User: The target is the 2'-5' RNA ligase from Cyclonatronum.

Target sequence: MKPVKNLYYIAILTDPKSAETITGFKHEMQARFGAKHALKSPPHFTLQMPFRALETDEQHIGILLTDFAASQESFMINLNGFGCFPPRVIFVRPENPEPVRQLHQALKPFLRQMPGIHPSNIPDRINPHCTIATRDLSADVFPQAWDAFKNRSYEASFVVSSVALLKHTGKLWKVHRDFHFKGG

Starting minibinder: MKKNKGNYTEEELMSLASKLKDKFDGEDTLDLTPELIKKMKEFLKKDYGLSDKSADFVVKYFRIMMMSV

Structure prediction before any mutation:
């Protein structure tokens, strides 16, 4: 009998109000440009790309994330406008990415202990971004989609007080657990 | 048709990484194992004539795209 593996990623989430607005941008991408893939995730900043782990190892991953989060302090993210990774990714830009990079640097030693995470897939340094369009935004449509967002104003601020483990359902990503920082 | 070795621009390598992402992660279920990375590098060198450095760039950009969940 083969052991059951699940697909996970690790991220910080936006606050509920920002999440509603950013999900609105994802719906606009679908309606105007045919790109719906980003709707499979809640609005987030990825800390670790997807990895497979045994279902029986999920508890160990949870212990590591609990221990990690207990050593972290809450911080503010300021969102300001949009960016892109040509030829297919459009995202909401954090004005202040450095606290997210510092969080990721602190997370790296815990990632190295997680079953299912291959060390070569732990980024040395992340480029924090909150994706609103990705892989099913065709290269032919990308310039029009980027023109719609590149000069658009959007500002929001929220406190990050947890990291999340997301789990793939077979169709989309759901928040499986939140791991709260000090005092949270 | 294969392209001459070492003649790919960064823009062409980014586009190639995007095509490989579509090919290998079409179902959002990819586990990017070291074995798969090795096979991807061998494919890039064999079928596209990439140098080691260019194949490394394609894999690096592929990973950046993996972070856009």
């Amino acid at each position: 009998m083969k052991p059951v593996k699940n697909l996970y990623y690790i991220a910080i989430l936006t606050d509920p109000k920002s999440a509603e607005t950013i999900t609105g941008f994802k719906h606009e991408m679908q309606a105007r440009f045919g790109a719906k893939h980003a709707l499979k995730s809640p609005p987030h900043f990825t800390l670790q790309m997807p990895f497979r782990a045994l279902e029986t190892d999920e508890q160990h991953i949870g212990i590591l994330l609990t221990d990690f989060a207990a050593s972290q302090e809450s911080f503010m993210i300021n969102l300001n406008g949009f960016g892109c990774f040509p030829p297919r990714v459009i995202f909401v830009r954090p004005e202040n990415p450095e606290p997210v990079r510092q969080l990721h640097q602190a997370l790296k030693p815990f990632l190295r202990q997680m079953p299912g995470i291959h060390p070569s897939n732990i980024p040395d340094r992340i480029n924090p971004h909150c994706t609103i369009a990705t892989r099913d935004l065709s290269a032919d449509v990308f310039p029009q989609a980027w023109d719609a967002f590149k000069n658009r104003s959007y500002e929001a601020s929220f406190v990050v007080s947890s990291v999340a483990l997301l789990k793939h359902t077979g169709k989309l990503w759901k928040v499986h657990r939140d791991f709260h920082f000090k005092g949270g | 048709m294969k392209k001459n070795k070492g003649n790919y621009t960064e823009e062409e390598l980014m586009s190639l990484a995007s095509k490989l992402k579509d090919k290998f992660d079409g179902e959002d279920t990819l586990d990017l194992t070291p074995e798969l990375i090795k096979k991807m590098k061998e494919f890039l060198k064999k079928d596209y004539g990439l140098s080691d450095k260019s194949a490394d760039f394609v894999v690096k950009y592929f990973r950046i795209m993996m972070m856009s969940v």

Advisor: Every structure and binding outcome here is a computed prediction, not a measurement.

User: The binder's loop residue L32 rests against target N121 and hydrogen-bonds to it through the backbone. What does L32->Y do?

Advisor: It is predicted to diminish binding, so the starting design remains the parent. Tyrosine keeps the backbone bond but no longer rests against N121, and binder R63 loses a hydrogen bond to target S120. The polar hydroxyl may suit this spot poorly.

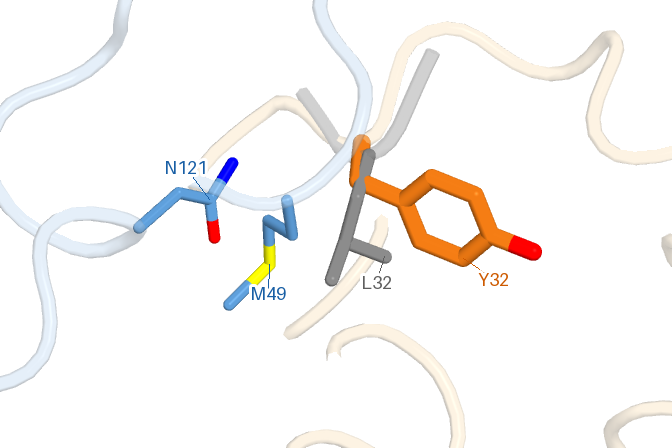
L32->Y near target M49 and N121, with the old side chain gray, the new one orange and target residues blue. Here and below, any dashes link polar atoms that lie close in one sampled model; the discussion ignores those that don't recur across predictions.

User: What about K21->Q + D22->E + D31->N + L32->Y? In helix 1, K21 sits near the like charge of target R135 and D22 pairs with target R88. In the loop, D31 contacts target R52 and H118, and L32 meets N121.

Advisor: The modelled interaction gets weaker. Q21 hydrogen-bonds to R88 and the R135 backbone, E22 keeps the salt bridge, and Y32 lies against target M49 and N121. N31 loses H118 and only grazes R52. Tyrosine is a suspect, given its result alone, but the other replacements may contribute.

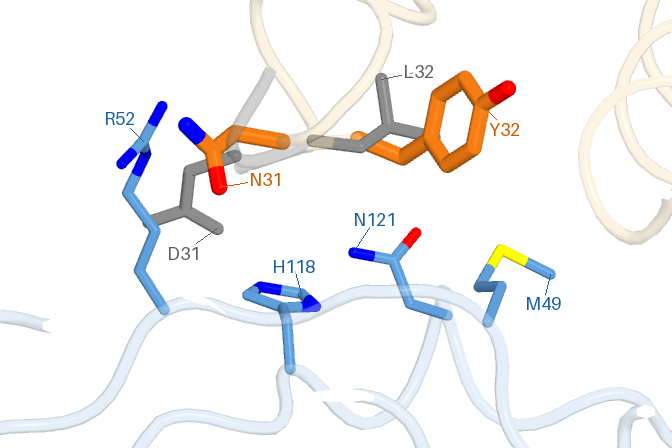
L32->Y and D31->N with target M49, R52, H118 and N121.

User: Loop residue T29 makes a backbone hydrogen bond to target R52. How does T29->D fare?

Advisor: Predicted binding holds level, and the parent stays. D29 makes the same bond, which probably depends little on the side chain, and forms no salt bridge with the arginine.

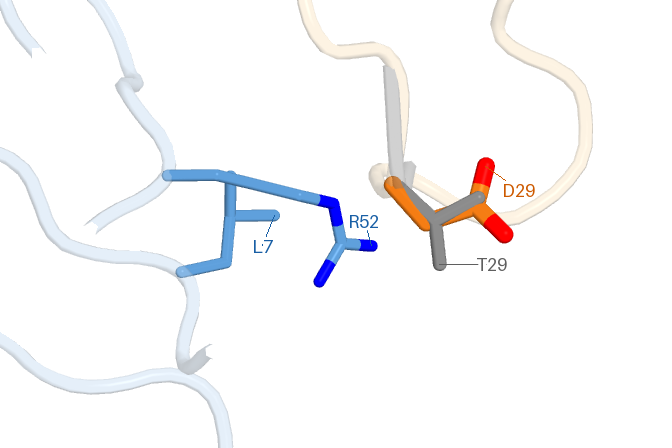
T29->D beside target L7 and R52.

User: The binder's C-terminal V69 nestles against target Y9, P50 and W173, with a backbone bond to H44. And with V69->A?

Advisor: The modelled interaction is essentially unchanged, so the parent keeps valine. Alanine reaches the same rings, while its backbone bonds to target H37 instead. A methyl group seems enough to maintain this hydrophobic contact.

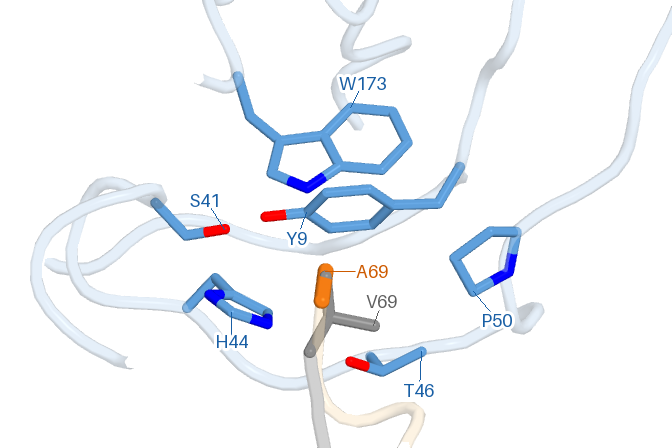
V69->A among target Y9, S41, H44, T46, P50 and W173.

User: Consider S18->P + T29->E + Y61->L + R63->V. S18 touches target P87, and T29 bonds to R52. In helix 3, Y61 hydrogen-bonds to the target's P86 backbone, while R63 lies on M49 and bonds to S120 and N121.

Advisor: This candidate is predicted to diminish binding sharply. It has no reliable bound arrangement, so new contacts cannot be read. Proline may disrupt helix 1, and leucine and valine cannot make side-chain hydrogen bonds, but the causes cannot be separated.

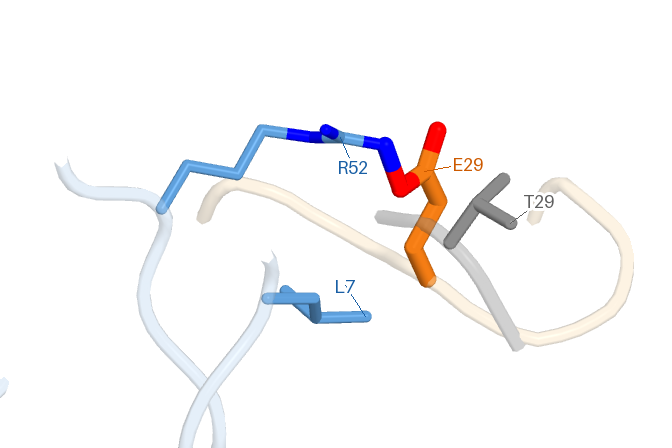
T29->E with target L7 and R52.

User: What happens with Y61->R + R63->L, at the residues that bond to target P86, S120 and N121?

Advisor: The modelled interaction weakens. R61 preserves the bond to the P86 backbone, whereas L63 keeps only the contact with target M49. Losing the bonds to S120 and N121 is a plausible cause, though removing the ring at 61 may also matter.

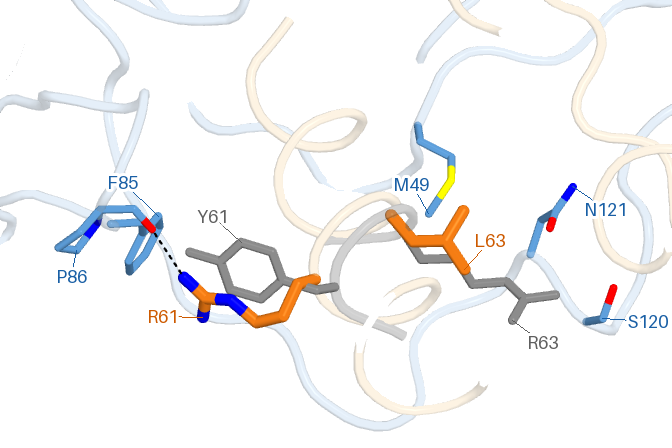
Y61->R and R63->L with target M49, F85, P86, S120 and N121.

User: What does K21->Q do alone, at the lysine close to target R135?

Advisor: It is predicted to boost binding, and this candidate becomes the parent. Q21 only brushes target R88 and R135, so the likely benefit is the removal of a positive charge beside arginines. In the earlier combination, the other replacements apparently masked that benefit.

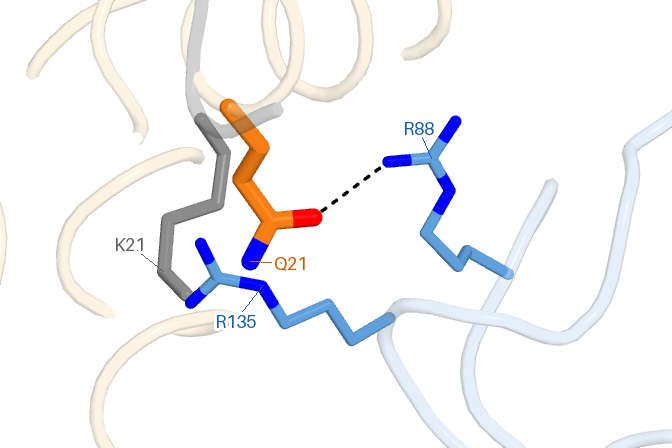
K21->Q near target R88 and R135.

User: Take L30->N + S68->T. Both are in loops: L30 skims target L7, while S68 sits against target V89 and T131 and hydrogen-bonds to H129. What follows?

Advisor: Predicted binding drops, and the parent stands. N30 settles against L7. T68 adds contacts with target F85 and T134, but hydrogen-bonds to T134 instead of H129. Its extra methyl may disturb the fit, although the polar residue at 30 could share the blame.

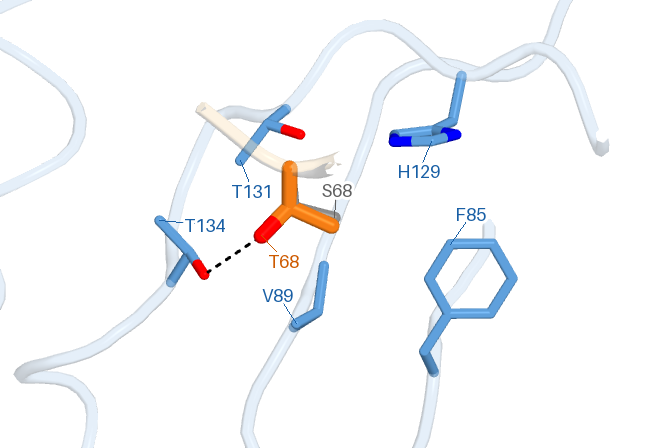
S68->T among target F85, V89, H129, T131 and T134.

User: How about S18->R + L32->I + R63->A + M67->A? S18 touches target P87, L32 meets N121, and R63 contacts M49, S120 and N121. M67, in helix 3, fills a pocket of target T46, L47, Q48, M49, P123 and I126.

Advisor: The modelled interaction gets much weaker. A67 keeps only a backbone bond to T46, A63 only the M49 contact, and I32 only a backbone bond to N121. R18 brings positive charge near target R88. The emptied pocket is probably costly, but no single replacement is isolated.

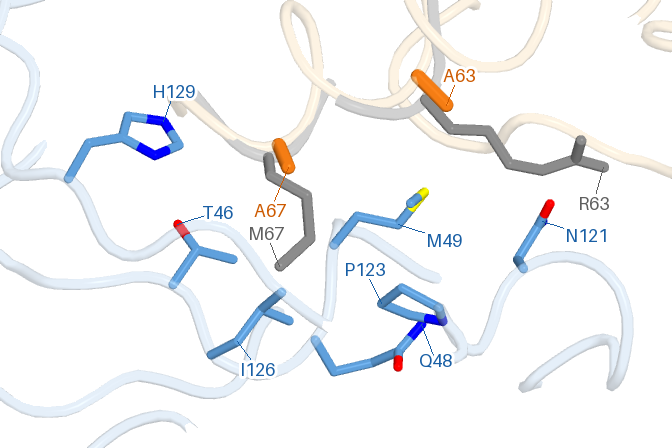
M67->A and R63->A with target T46, Q48, M49, N121, P123, I126 and H129.

User: What is the effect of L32->K, where leucine leans on target N121 and bonds to it through the backbone?

Advisor: Lysine is predicted to diminish binding. It makes no lasting target contact, and binder T33 takes over at N121 while leaving target H118. A charged side chain seems to shift this loop out of place.

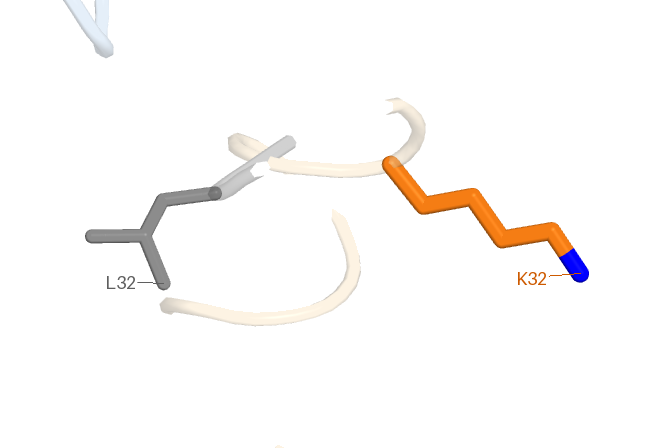
L32->K with the old binder overlaid on the new pose and no target residue near enough to draw.

User: And L32->F + S68->T, changing the leucine at target N121 and the serine bonded to target H129?

Advisor: The modelled interaction is weaker than the parent's. F32 lies on target M49, with backbone bonds to S120 and N121. T68 again trades the H129 hydrogen bond for one to target T134, a feature shared by both threonine candidates.

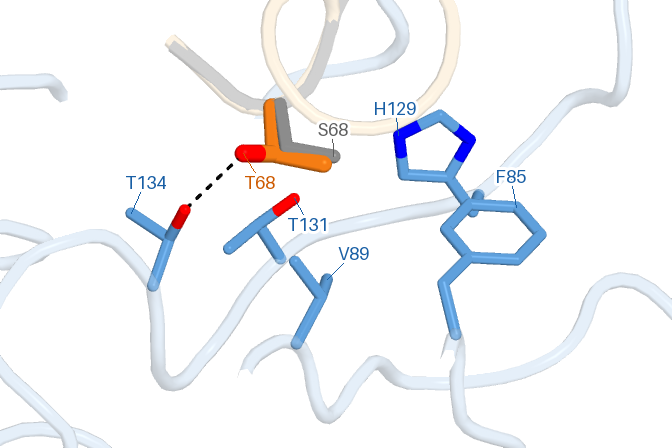
S68->T with target F85, V89, H129, T131 and T134.

User: What does L32->F do by itself, at that same N121 contact?

Advisor: Predicted binding stays about the same, and the parent keeps leucine. F32 again meets target M49, S120 and N121. This points to S68->T as the liability in the pair. It also suggests that position 32 accepts a nonpolar ring more readily than a hydroxyl or a charge.

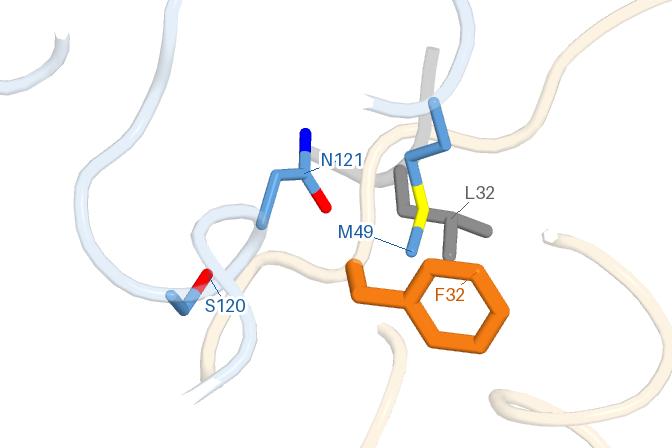
L32->F beside target M49, S120 and N121.

User: M67 occupies the target pocket formed by T46 to M49, P123 and I126. How does M67->F compare?

Advisor: The modelled interaction loses strength. Phenylalanine touches the same residues and keeps the backbone bond to T46, so the pocket contacts do not explain the result. A rigid ring may fit less comfortably than flexible methionine, and binder L32 and T33 do lose packing against the target.

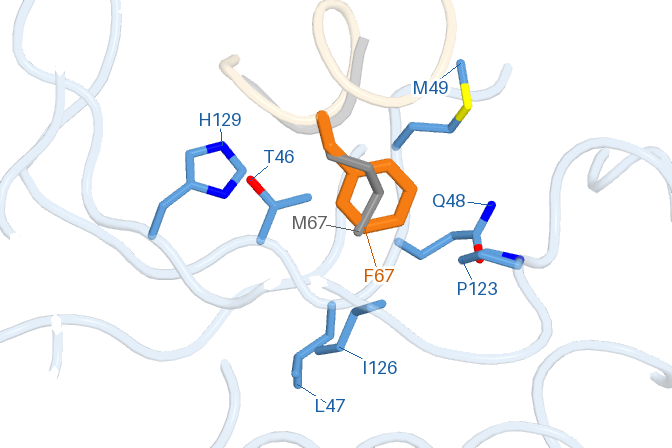
M67->F among target T46, L47, Q48, M49, P123, I126 and H129.

User: What about D22->A + M67->Y, at the salt bridge to target R88 and in that same pocket?

Advisor: A large fall in binding is predicted. A22 has no stable contact, and Y67 lies against target M49 and P50, giving up most of the pocket and the T46 bond. Tyrosine may be too bulky and polar to enter, and the missing salt bridge may add to the cost.

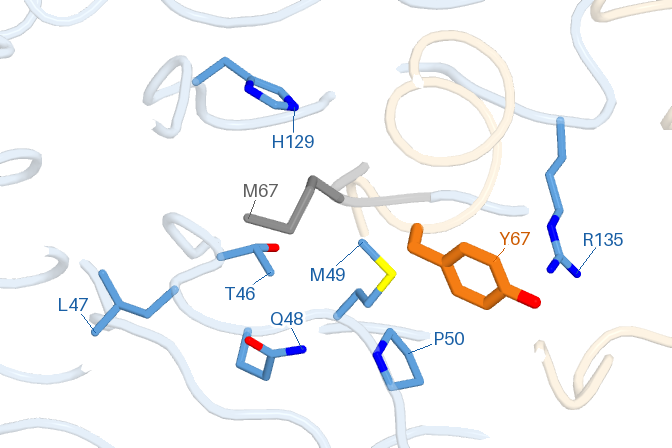
M67->Y with target T46, L47, Q48, M49, P50, H129 and R135.

User: Consider S18->A + D28->E + D31->S + V69->I. In the parent, S18 touches target P87, loop residue D28 has no consistent contact, D31 rests on target R52, and V69 meets Y9, P50 and W173. What results?

Advisor: The modelled interaction gets stronger, making this the new parent. A18 touches target P87 and R88, E28 reaches R135, and S31 grazes N121. I69 adds packing against target H44 and T46 and a backbone bond to S41. Fuller occupation of that site is a plausible reason, but the credit belongs to the group.

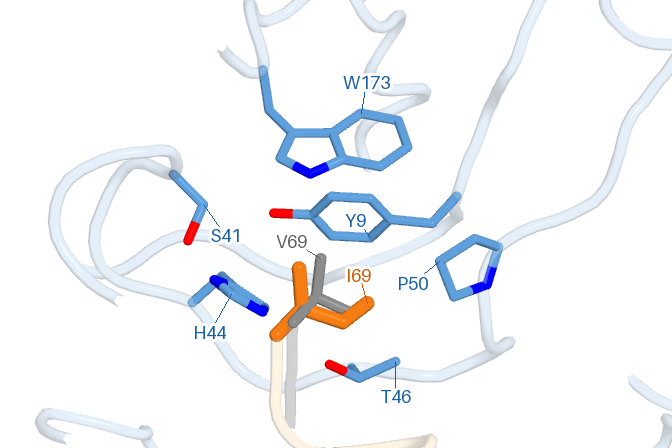
V69->I among target Y9, S41, H44, T46, P50 and W173.

User: In the loop, D25 forms a salt bridge and a backbone bond with target R135, while G26 has no regular partner. What does D25->I + G26->D do?

Advisor: The pair is predicted to boost binding and is carried forward into the parent. I25 keeps only the backbone bond, and D26 finds no lasting partner, so their own contacts do not explain the gain. The loop may settle differently: binder Q21 and E28 gain backbone bonds to target R135 and R52, and L30 now rests on target L7.

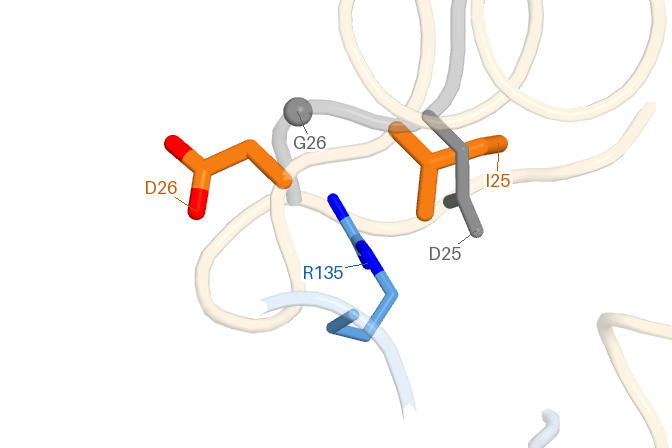
D25->I and G26->D near target R135.

User: In this parent, L32 still rests on target N121 and bonds to it. How does L32->F fare here?

Advisor: The modelled interaction is much the same, so leucine stays. F32 retains the N121 contacts and adds target M49, again suggesting that the ring is tolerated without offering an advantage.

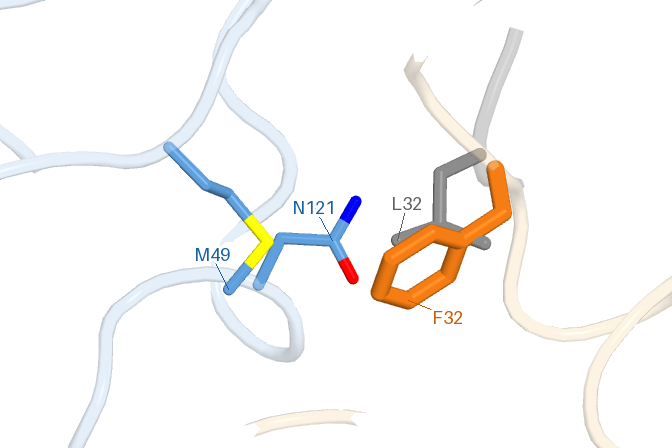
L32->F beside target M49 and N121.

User: Loop residue T33 now has no persistent target contact. What comes of T33->E?

Advisor: Predicted binding hardly moves, and the parent is retained. E33 only skims target H118, probably too lightly for its charge to matter.

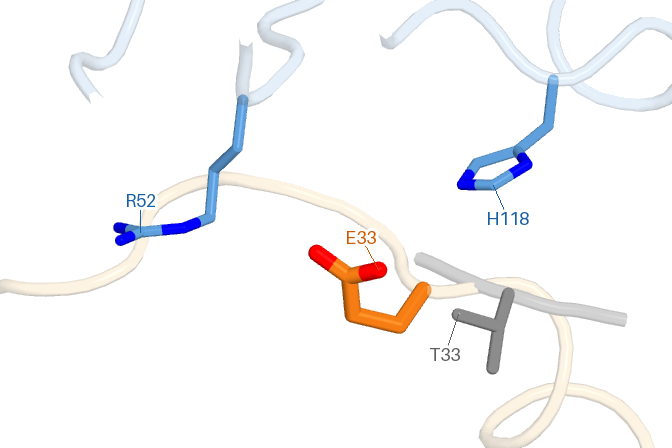
T33->E with target R52 and H118.

User: Which design is best overall, and what does this target want from a binder?

Advisor: The best carries S18->A + K21->Q + D25->I + G26->D + D28->E + D31->S + V69->I. Its predicted binding is far stronger than the starting design's, and its interface is modelled with confidence.

Final sequence: MKKNKGNYTEEELMSLAAKLQDKFIDEETLSLTPELIKKMKEFLKKDYGLSDKSADFVVKYFRIMMMSI

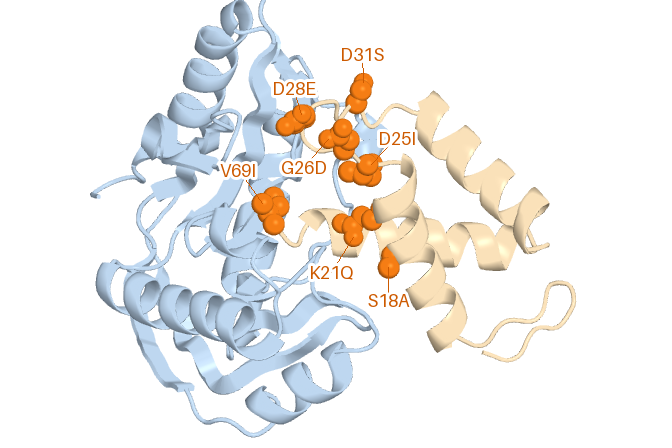
The whole final complex, with the target pale blue, the binder pale orange and side chains that differ from the start as orange spheres.

The predictions favor a binder anchored by its C-terminal end. They prefer flexible methionine at 67, in the target pocket from T46 to M49, P123 and I126, and small serine at 68, bonded to target H129. Position 69 suits a nonpolar side chain against target Y9, P50 and W173, with isoleucine in the best design. Binder Y61 and R63 hydrogen-bond to target P86, S120 and N121 and look worth keeping, though neither is changed alone.

Facing target R88 and R135, the predictions favor neutral glutamine at 21, and the best design keeps the acid at 22. The loop holds target R135, R52 and N121 largely through its backbone, with leucine or phenylalanine preferred at 32 and some freedom at 29 and 33. The choices to avoid, by these predictions, are positive charge beside the target's arginines, tyrosine or lysine at 32, threonine at 68, and aromatic rings or, probably, alanine at 67.